The target was the divalent-cation tolerance protein CutA from a Planctomycetaceae bacterium: MSNSPELVIAITTVDTAERAEELAAELIRRRLAACVQIDGPITSHYVWEGKAERSAEWRLSIKSTEARLEDLQRAAHDQHPYSLPQWIVIRPADASAAYAEWVEQAVRPDPGISP

The starting binder was a nanobody, numbered sequentially along its chain: QVQLVESGGGLVQAGDSLRLSCAASGRTSSNYSMAWFRQAPGKEREFVAAINMIDGFTYYADSVRGRFTISKDNAKNTVNLRMNSLKSEDTAIYYCAALLLRPGGKRAEPDNIDYWGQGTQVTVSS

This is the structural model for those sequences.
């Protein structure tokens, strides 16, 4: 039996709570994510061009599937306020079957009718 | 230390397509996005489209989304802007721009661009 997880968790951050809420709602509306958890404010420390930087951000933890990942990344980047957004995909070693199944069902594309 | 040279501007009719190109030369120590801006007579310079030169992700101004496509050729260090369904409102000087990328940095805006080209005129007649 393969241990190839379908469930993925994508991590990104944005600069305001409002933008975090807007991005989360859009990803849910388009069925690109089953759940988006928002943490914030968080403090980011990093060095850029020799200078220590410190900023407040809001982190999105996006539950989705491998099958939806390409479309998810494209949508998130199109709406993202940064020119170089964080985008890290975590593939869990395991998840409860009921939760994984719920995620898969939640992100199935609707076969809707185009205008 | 980066020079940007635009080409492909000209006079076209409404509804036509046009392709602009921008070649970058010189050196930079940072990853960057390349972008197009435009300035119509009597108006401020405004953002049109941008592309990250490493991963190819793009973003567009709402006024051109669906009509314009930005693409890159890393081998030639160039970007192209294919402009379809042109309208008289697209008449402007189009500027190539480069934005050095910083984690958490804002998208391309006129006041945060690191390098500008000289511009190429696009005129759309009715």
């Amino acid at each position: 039996m393969s241990n190839s997880p379908e469930l993925v968790i994508a991590i990104t951050t944005v600069d305001t709570a409002e933008r975090a809420e807007e991005l989360a709602a859009e990803l849910i509306r388009r069925r690109l994510a089953a759940c988006v958890q928002i943490d914030g404010p968080i403090t980011s420390h990093y060095v850029w061009e020799g200078k220590a930087e410190r900023s407040a951000e809001w982190r999105l933890s996006i539950k989705s599937t491998e099958a939806r990942l390409e479309d998810l990344q494209r949508a998130a980047h199109d709406q993202h306020p940064y020119s170089l957004p964080q985008w890290i995909v975590i593939r869990p070693a395991d998840a409860s079957a009921a939760y994984a199944e719920w995620v898969e069902q939640a992100v199935r594309p609707d076969p809707g009718i185009s205008p | 230390q980066v020079q940007l040279v635009e080409s492909g501007g000209g006079l076209v009719q409404a509804g036509d397509s046009l392709r602009l190109s921008c070649a970058a030369s010189g050196r930079t120590s940072s990853n960057y996005s390349m972008a197009w801006f435009r300035q119509a007579p009597g108006k401020e310079r405004e953002f049109v489209a941008a592309i990250n030169m490493i991963d190819g992700f793009t973003y567009y101004a709402d006024s051109v989304r669906g009509r314009f496509t930005i693409s890159k050729d890393n081998a030639k260090n160039t970007v192209n802007l294919r402009m379809n369904s042109l309208k008289s409102e697209d008449t402007a000087i189009y500027y190539c721009a480069a934005l050095l990328l910083r984690p958490g940095g804002k998208r391309a805006e006129p006041d945060n661009i690191d390098y500008w080209g000289q511009g190429t005129q696009v005129t759309v007649s009715s």

All structures and outcomes described here were predicted by a model, and none was measured.

The first step made the substitution L99R in the binder's CDR3, where the leucine only grazed the target's S83. The variant's predicted affinity for the target was lower than that of the starting design, which remained the running best. No reliable binding pose emerged. So slight a contact explained little, although a long, charged side chain may have fitted poorly in space that had held a hydrophobic one.

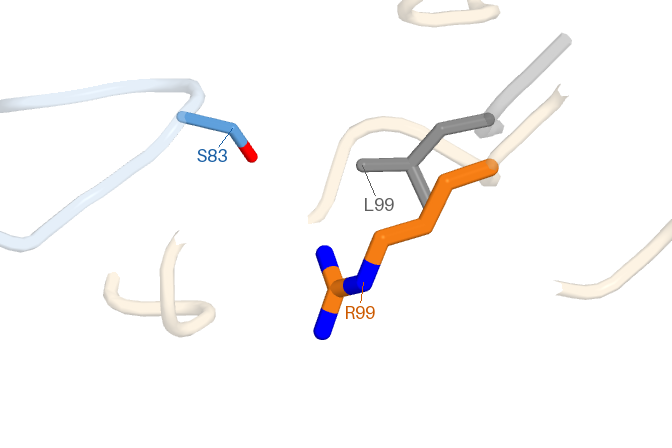
L99R beside the target's S83, with the old side chain in gray, the new one in orange and target residues in blue. Each close-up shows one of several predicted models, with close polar atoms joined by dashes; the text goes by what most predictions agree on, which may be fewer bonds.

Step 2 introduced R102V, also in CDR3. The arginine had rested against the target's W48 and formed a salt bridge with its E53. The substitution was predicted to destabilize binding and was discarded. The model could not place the variant with confidence. Valine is short and cannot hydrogen bond through its side chain, which suggested that this position needed some reach and polarity.

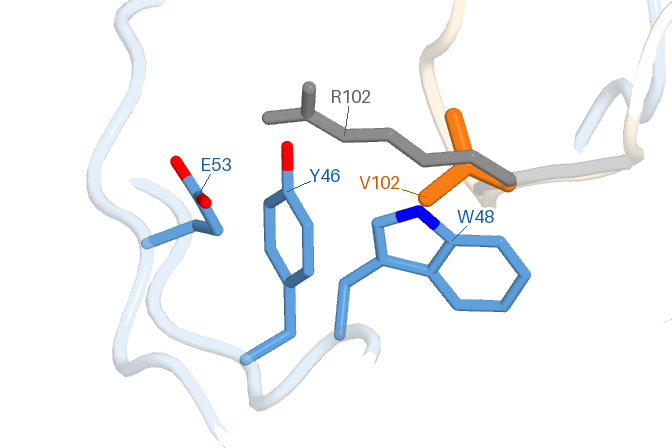
R102V with the target's Y46, W48 and E53.

Step 3 tested G104R, at a CDR3 glycine that had only brushed the target's Y82 and L84. For binding to the target, the substitution was predicted to be beneficial, and it entered the running best. The arginine lay against the target's Y46, S55, E57 and Y82, hydrogen bonded to S55 and Y82, and formed a salt bridge with E57. Two hydrogen bonds disappeared, from the binder's P103 to the target's Y46 and from the binder's R107 to the target's H77. Arginine probably repaid that loss by filling unused space, offering its long stem to the tyrosines and its positive tip to the glutamate.

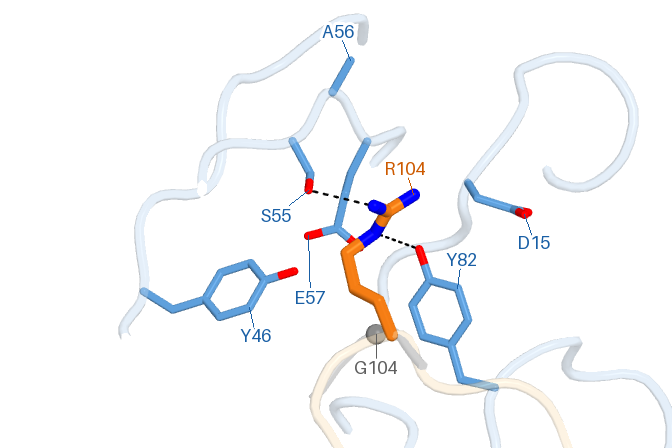
G104R among the target's Y46, S55, E57 and Y82.

Step 4 combined S30K in CDR1 with R107N in CDR3. The binder's S30 had scarcely reached the target's W48, whereas R107 had packed against the target's P81 and hydrogen bonded to the backbone of D78 and H80. The prediction placed the pair far below the running best, and neither was kept. The pose was uncertain. Asparagine may have been too short and polar to cover the proline, but the new lysine could also have been responsible.

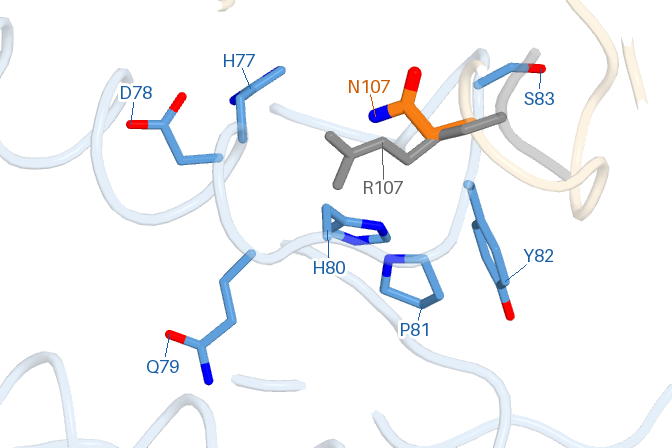
R107N alongside the target's H77 to S83.

Step 5 paired R102V with R104Y. The binder's R102 still leaned on the target's W48, and R104 held its contacts with the target's Y46, S55, E57 and Y82. Predicted affinity was far lower than for the running best, and the variant was dropped. It had no dependable pose. Tyrosine could not reproduce the salt bridge to E57, a plausible cost, although R102V had already been unfavorable alone.

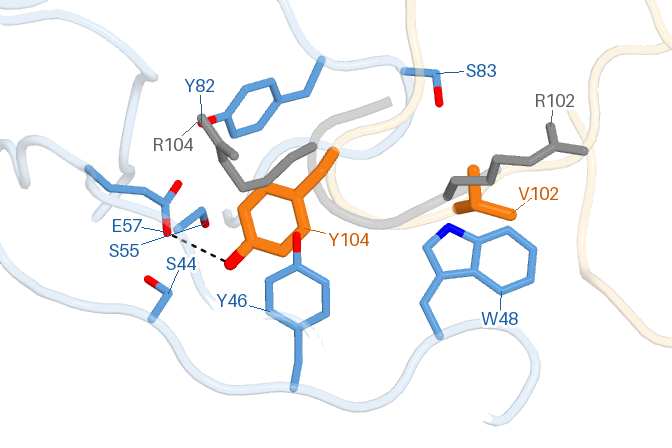
R104Y and R102V near the target's Y46, W48, S55, E57 and Y82.

Step 6 made L99P and R102F, replacing the leucine at the edge of the target's S83 and the arginine against its W48. The computed verdict was strongly destabilizing for binding, so the running best stood. No convincing complex was obtained. Proline may have distorted the base of CDR3, while phenylalanine, like valine, left position 102 without a polar group. The two effects could not be separated.

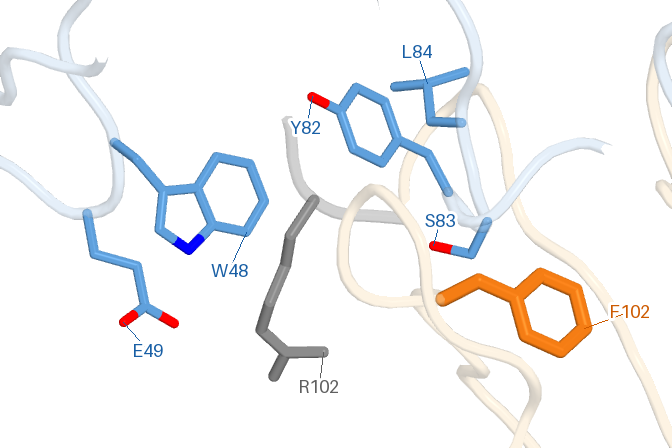
R102F, with the variant laid onto the earlier design's pose, near the target's W48, E49, S83 and L84.

Step 7 brought together Y59F in CDR2 and L99I. The old residues had made only glancing contact, Y59 with the target's H77 and L99 with its S83. The pair was predicted to be detrimental to binding and was set aside. The model did not settle on a pose, and the earlier contacts did not explain why. The lost hydroxyl or isoleucine's branching close to the backbone may have affected the binder's own loop shapes.

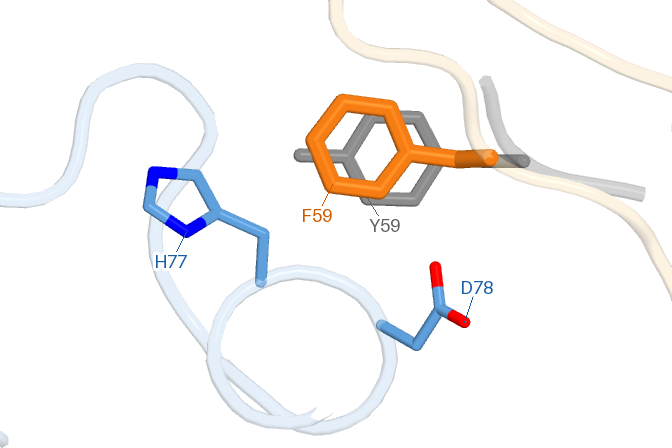
Y59F near the target's H77 and D78.

Step 8 introduced S29T in CDR1 and G105R in CDR3. The binder's S29 had no persistent target contact, while G105 used its backbone to hydrogen bond with the target's S83. The model ranked the variant above the running best, and both substitutions were carried forward. T29 made no lasting contact either, and R105 kept the glycine's bonds. The binder's E102-to-be played no part in this comparison, since position 102 was still arginine, which gained a backbone hydrogen bond to S83. The binder's P103 shifted its packing from the target's Y46 to L84. Replacing a flexible glycine may have steadied CDR3, though neither substitution was tested alone.

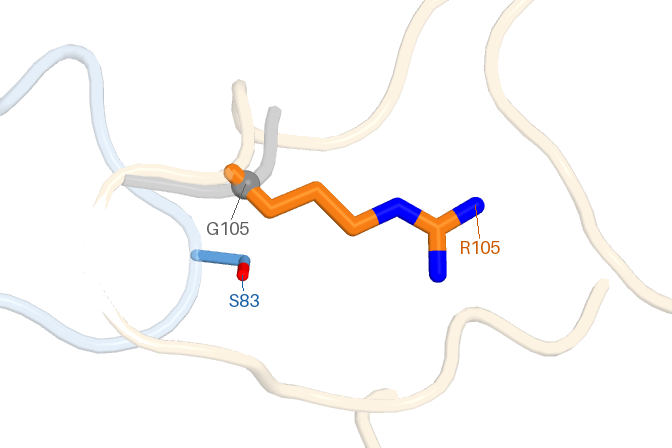
G105R beside the target's S83.

Step 9 made three substitutions: F57S in CDR2, R102E and R107L. The binder's F57 had covered the target's Q73, R74 and H77, and R102 had contacted W48 and S83. R107 had hydrogen bonded to the backbone of the target's D78, H80 and P81 and packed against the latter two. The variant had higher predicted affinity and became the running best.

The binder's S57 touched only H77, E102 hydrogen bonded to W48 while keeping the bond to S83, and L107 retained the backbone bond to P81 while lying across P81, Y82 and S83. The binder's T58 gained a backbone pairing with the target's Q79, and Y59 settled against Q79 and H80. Lost were the salt bridge from framework R65 to the target's D78 and the contacts of R104 with the target's S55. The smaller serine may have let CDR2 move closer, with leucine suiting the proline and tyrosine rings and glutamate accepting a bond from tryptophan. The credit belonged to the three together.

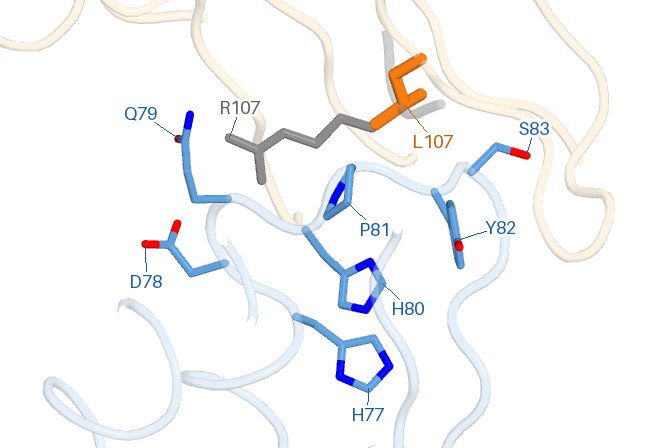
R107L along the target's H77 to S83, including P81 and Y82.

Step 10 combined D55I in CDR2 with L107R. The binder's D55 had lightly touched the target's H77, and L107 had covered its P81, Y82 and S83. The pair was predicted to destabilize binding severely and was rejected. No trustworthy pose was found. Arginine had been tolerated at 107 earlier but may no longer have suited the rearranged interface, or isoleucine may have disturbed the CDR2 turn.

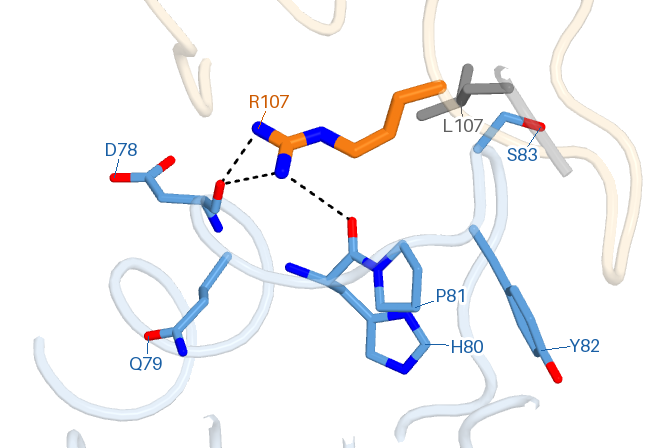
L107R with the target's D78 to S83.

Step 11 tested S57G and E102R. The binder's S57 had rested on the target's H77, and E102 had hydrogen bonded to its W48 and S83. For binding, the combination was predicted to be highly detrimental, and the running best was unchanged. The variant's placement was unresolved. Glycine may have loosened CDR2, and the restored arginine could not accept a hydrogen bond from W48 as glutamate could.

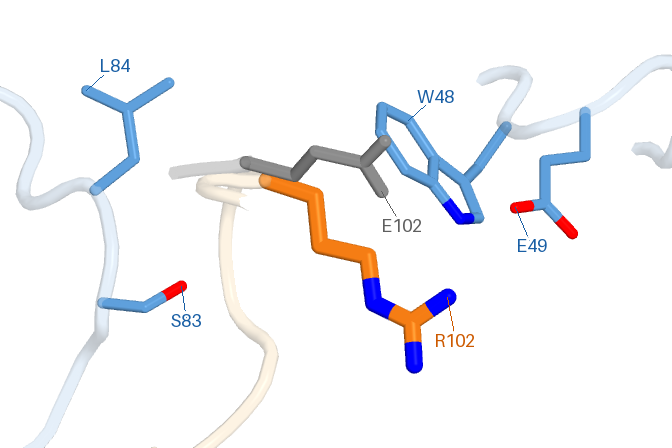
E102R near the target's W48, E49, S83 and L84.

Step 12 made the single substitution N52R in CDR2, where the asparagine had only just reached the target's S83. The prediction put it above the running best, and it was retained. The arginine hydrogen bonded to the backbone of the target's H77, H80 and Y82 and packed against P85. The binder's E102 also gained a backbone pairing with the target's L84. Backbone carbonyls are often left free where a helix gives way to a loop, and arginine probably had the length and the donors to engage several at once.

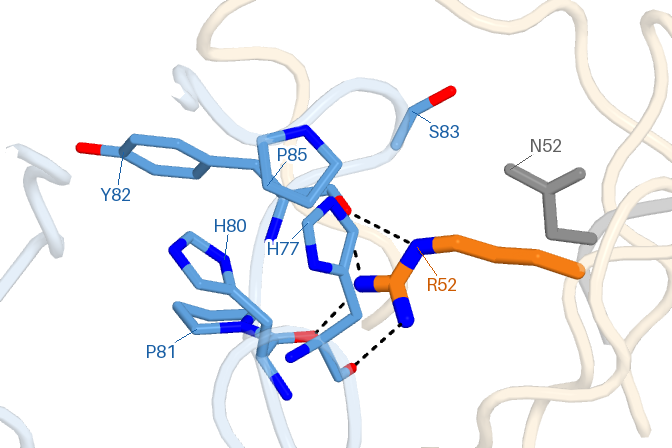
N52R with the target's H77, H80, Y82, S83 and P85.

Step 13 paired R52D with K106Y in CDR3. The binder's R52 had held those backbone bonds, while K106 had packed against the target's D15 and Y82 and formed a salt bridge with D15. Predicted affinity fell far below that of the running best, and the pair was abandoned. The model offered no firm pose. Aspartate is short and cannot donate hydrogen bonds to carbonyls, making R52D a likely cause, although the tyrosine's share was unknown.

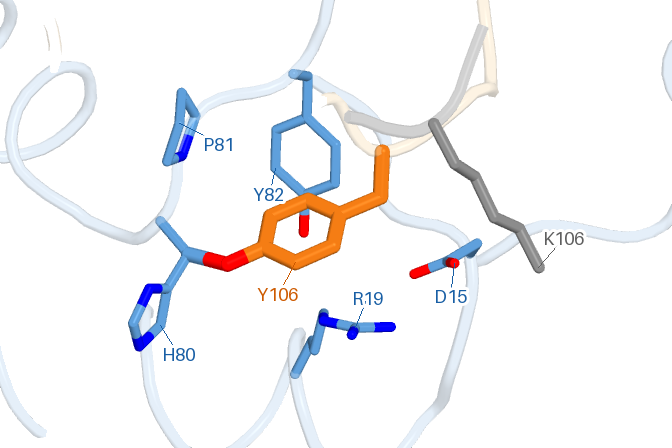
K106Y near the target's D15, R19, P81 and Y82.

Step 14 introduced L100R and K106L, both in CDR3. The backbone of L100 had hydrogen bonded to the target's S83, and K106 still contacted its D15 and Y82. The computed verdict was stabilizing for binding, and both joined the running best. R100 kept the backbone bond and added a salt bridge to the target's E49, while L106 packed against P81 and Y82. The binder's T58 lost its pairing with the target's Q79, and Y59 lost contacts it had developed with the target's R19. The D15 salt bridge thus appeared dispensable, perhaps offset by the new charge pair, the hydrophobic packing or both.

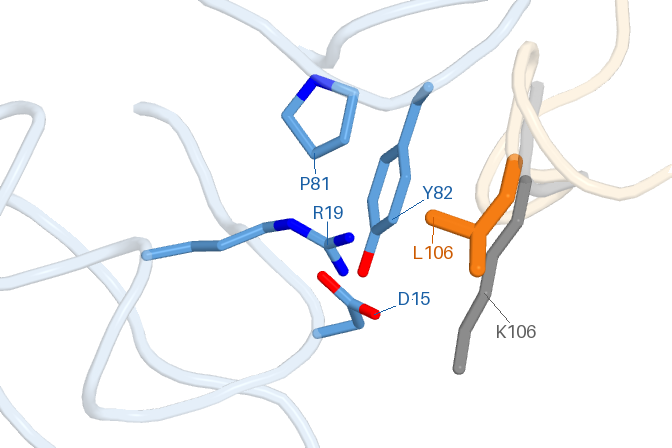
K106L with the target's D15, R19, P81 and Y82.

Step 15 combined S33A in CDR1 with L101M in CDR3. The binder's S33 had skimmed the target's S83, and L101 had packed against its L84. The pair was predicted to benefit binding and was adopted. A33 made no consistent target contact, whereas M101 covered both S83 and L84. A backbone hydrogen bond to S83 was gained at the binder's R105 and lost at R100. Flexible methionine may have followed the target loop more closely, but a contribution from alanine could not be excluded.

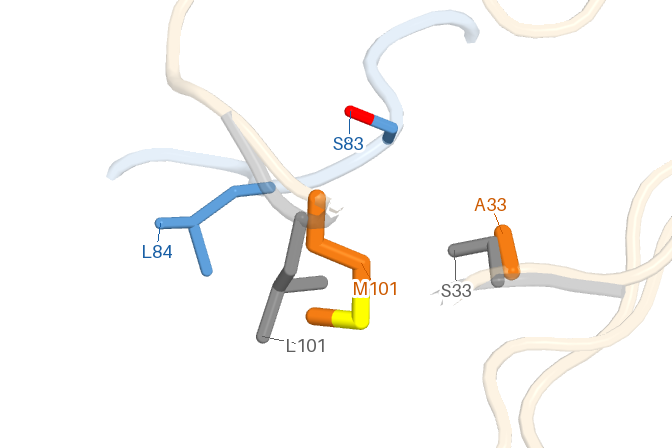
L101M and S33A near the target's S83 and L84.

This variant was the best overall, with a confidently modelled interface and predicted binding far better than the starting design's. It carried S29T, S33A, N52R, F57S, L100R, L101M, R102E, G104R, G105R, K106L and R107L.

Its sequence was: QVQLVESGGGLVQAGDSLRLSCAASGRTTSNYAMAWFRQAPGKEREFVAAIRMIDGSTYYADSVRGRFTISKDNAKNTVNLRMNSLKSEDTAIYYCAALRMEPRRLLAEPDNIDYWGQGTQVTVSS

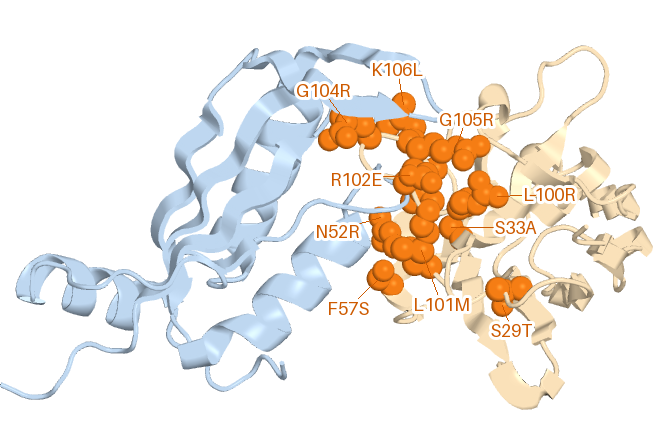
The final complex, with the target in pale blue, the binder in pale orange and the side chains that differ from the start as orange spheres.

The predictions favored a binder that gripped the target's loop from H80 to P85. Binder positions 102, 105 and 107 paired backbone to backbone with its L84, S83 and P81, so loop shape probably mattered as much as side chains. Nonpolar residues suited the loop's surface, with leucines at 106 and 107 over P81 and Y82, and M101 and P103 against L84. The clearest preferences, each tested alone, were for arginine at 52, facing the target's backbone carbonyls, and at 104, reaching its E57 beside Y46 and Y82. The favored combination also had glutamate at 102, a small serine at 57 against the target's H77, and tyrosine at 59 over its Q79 to P81.

The predictions argued against replacing the binder's L99 or putting a nonpolar residue at 102. With less certainty, because they appeared only in pairs, they also disfavored aspartate at 52, tyrosine at 104, and a return to arginine at 102 or 107 once the interface had rearranged.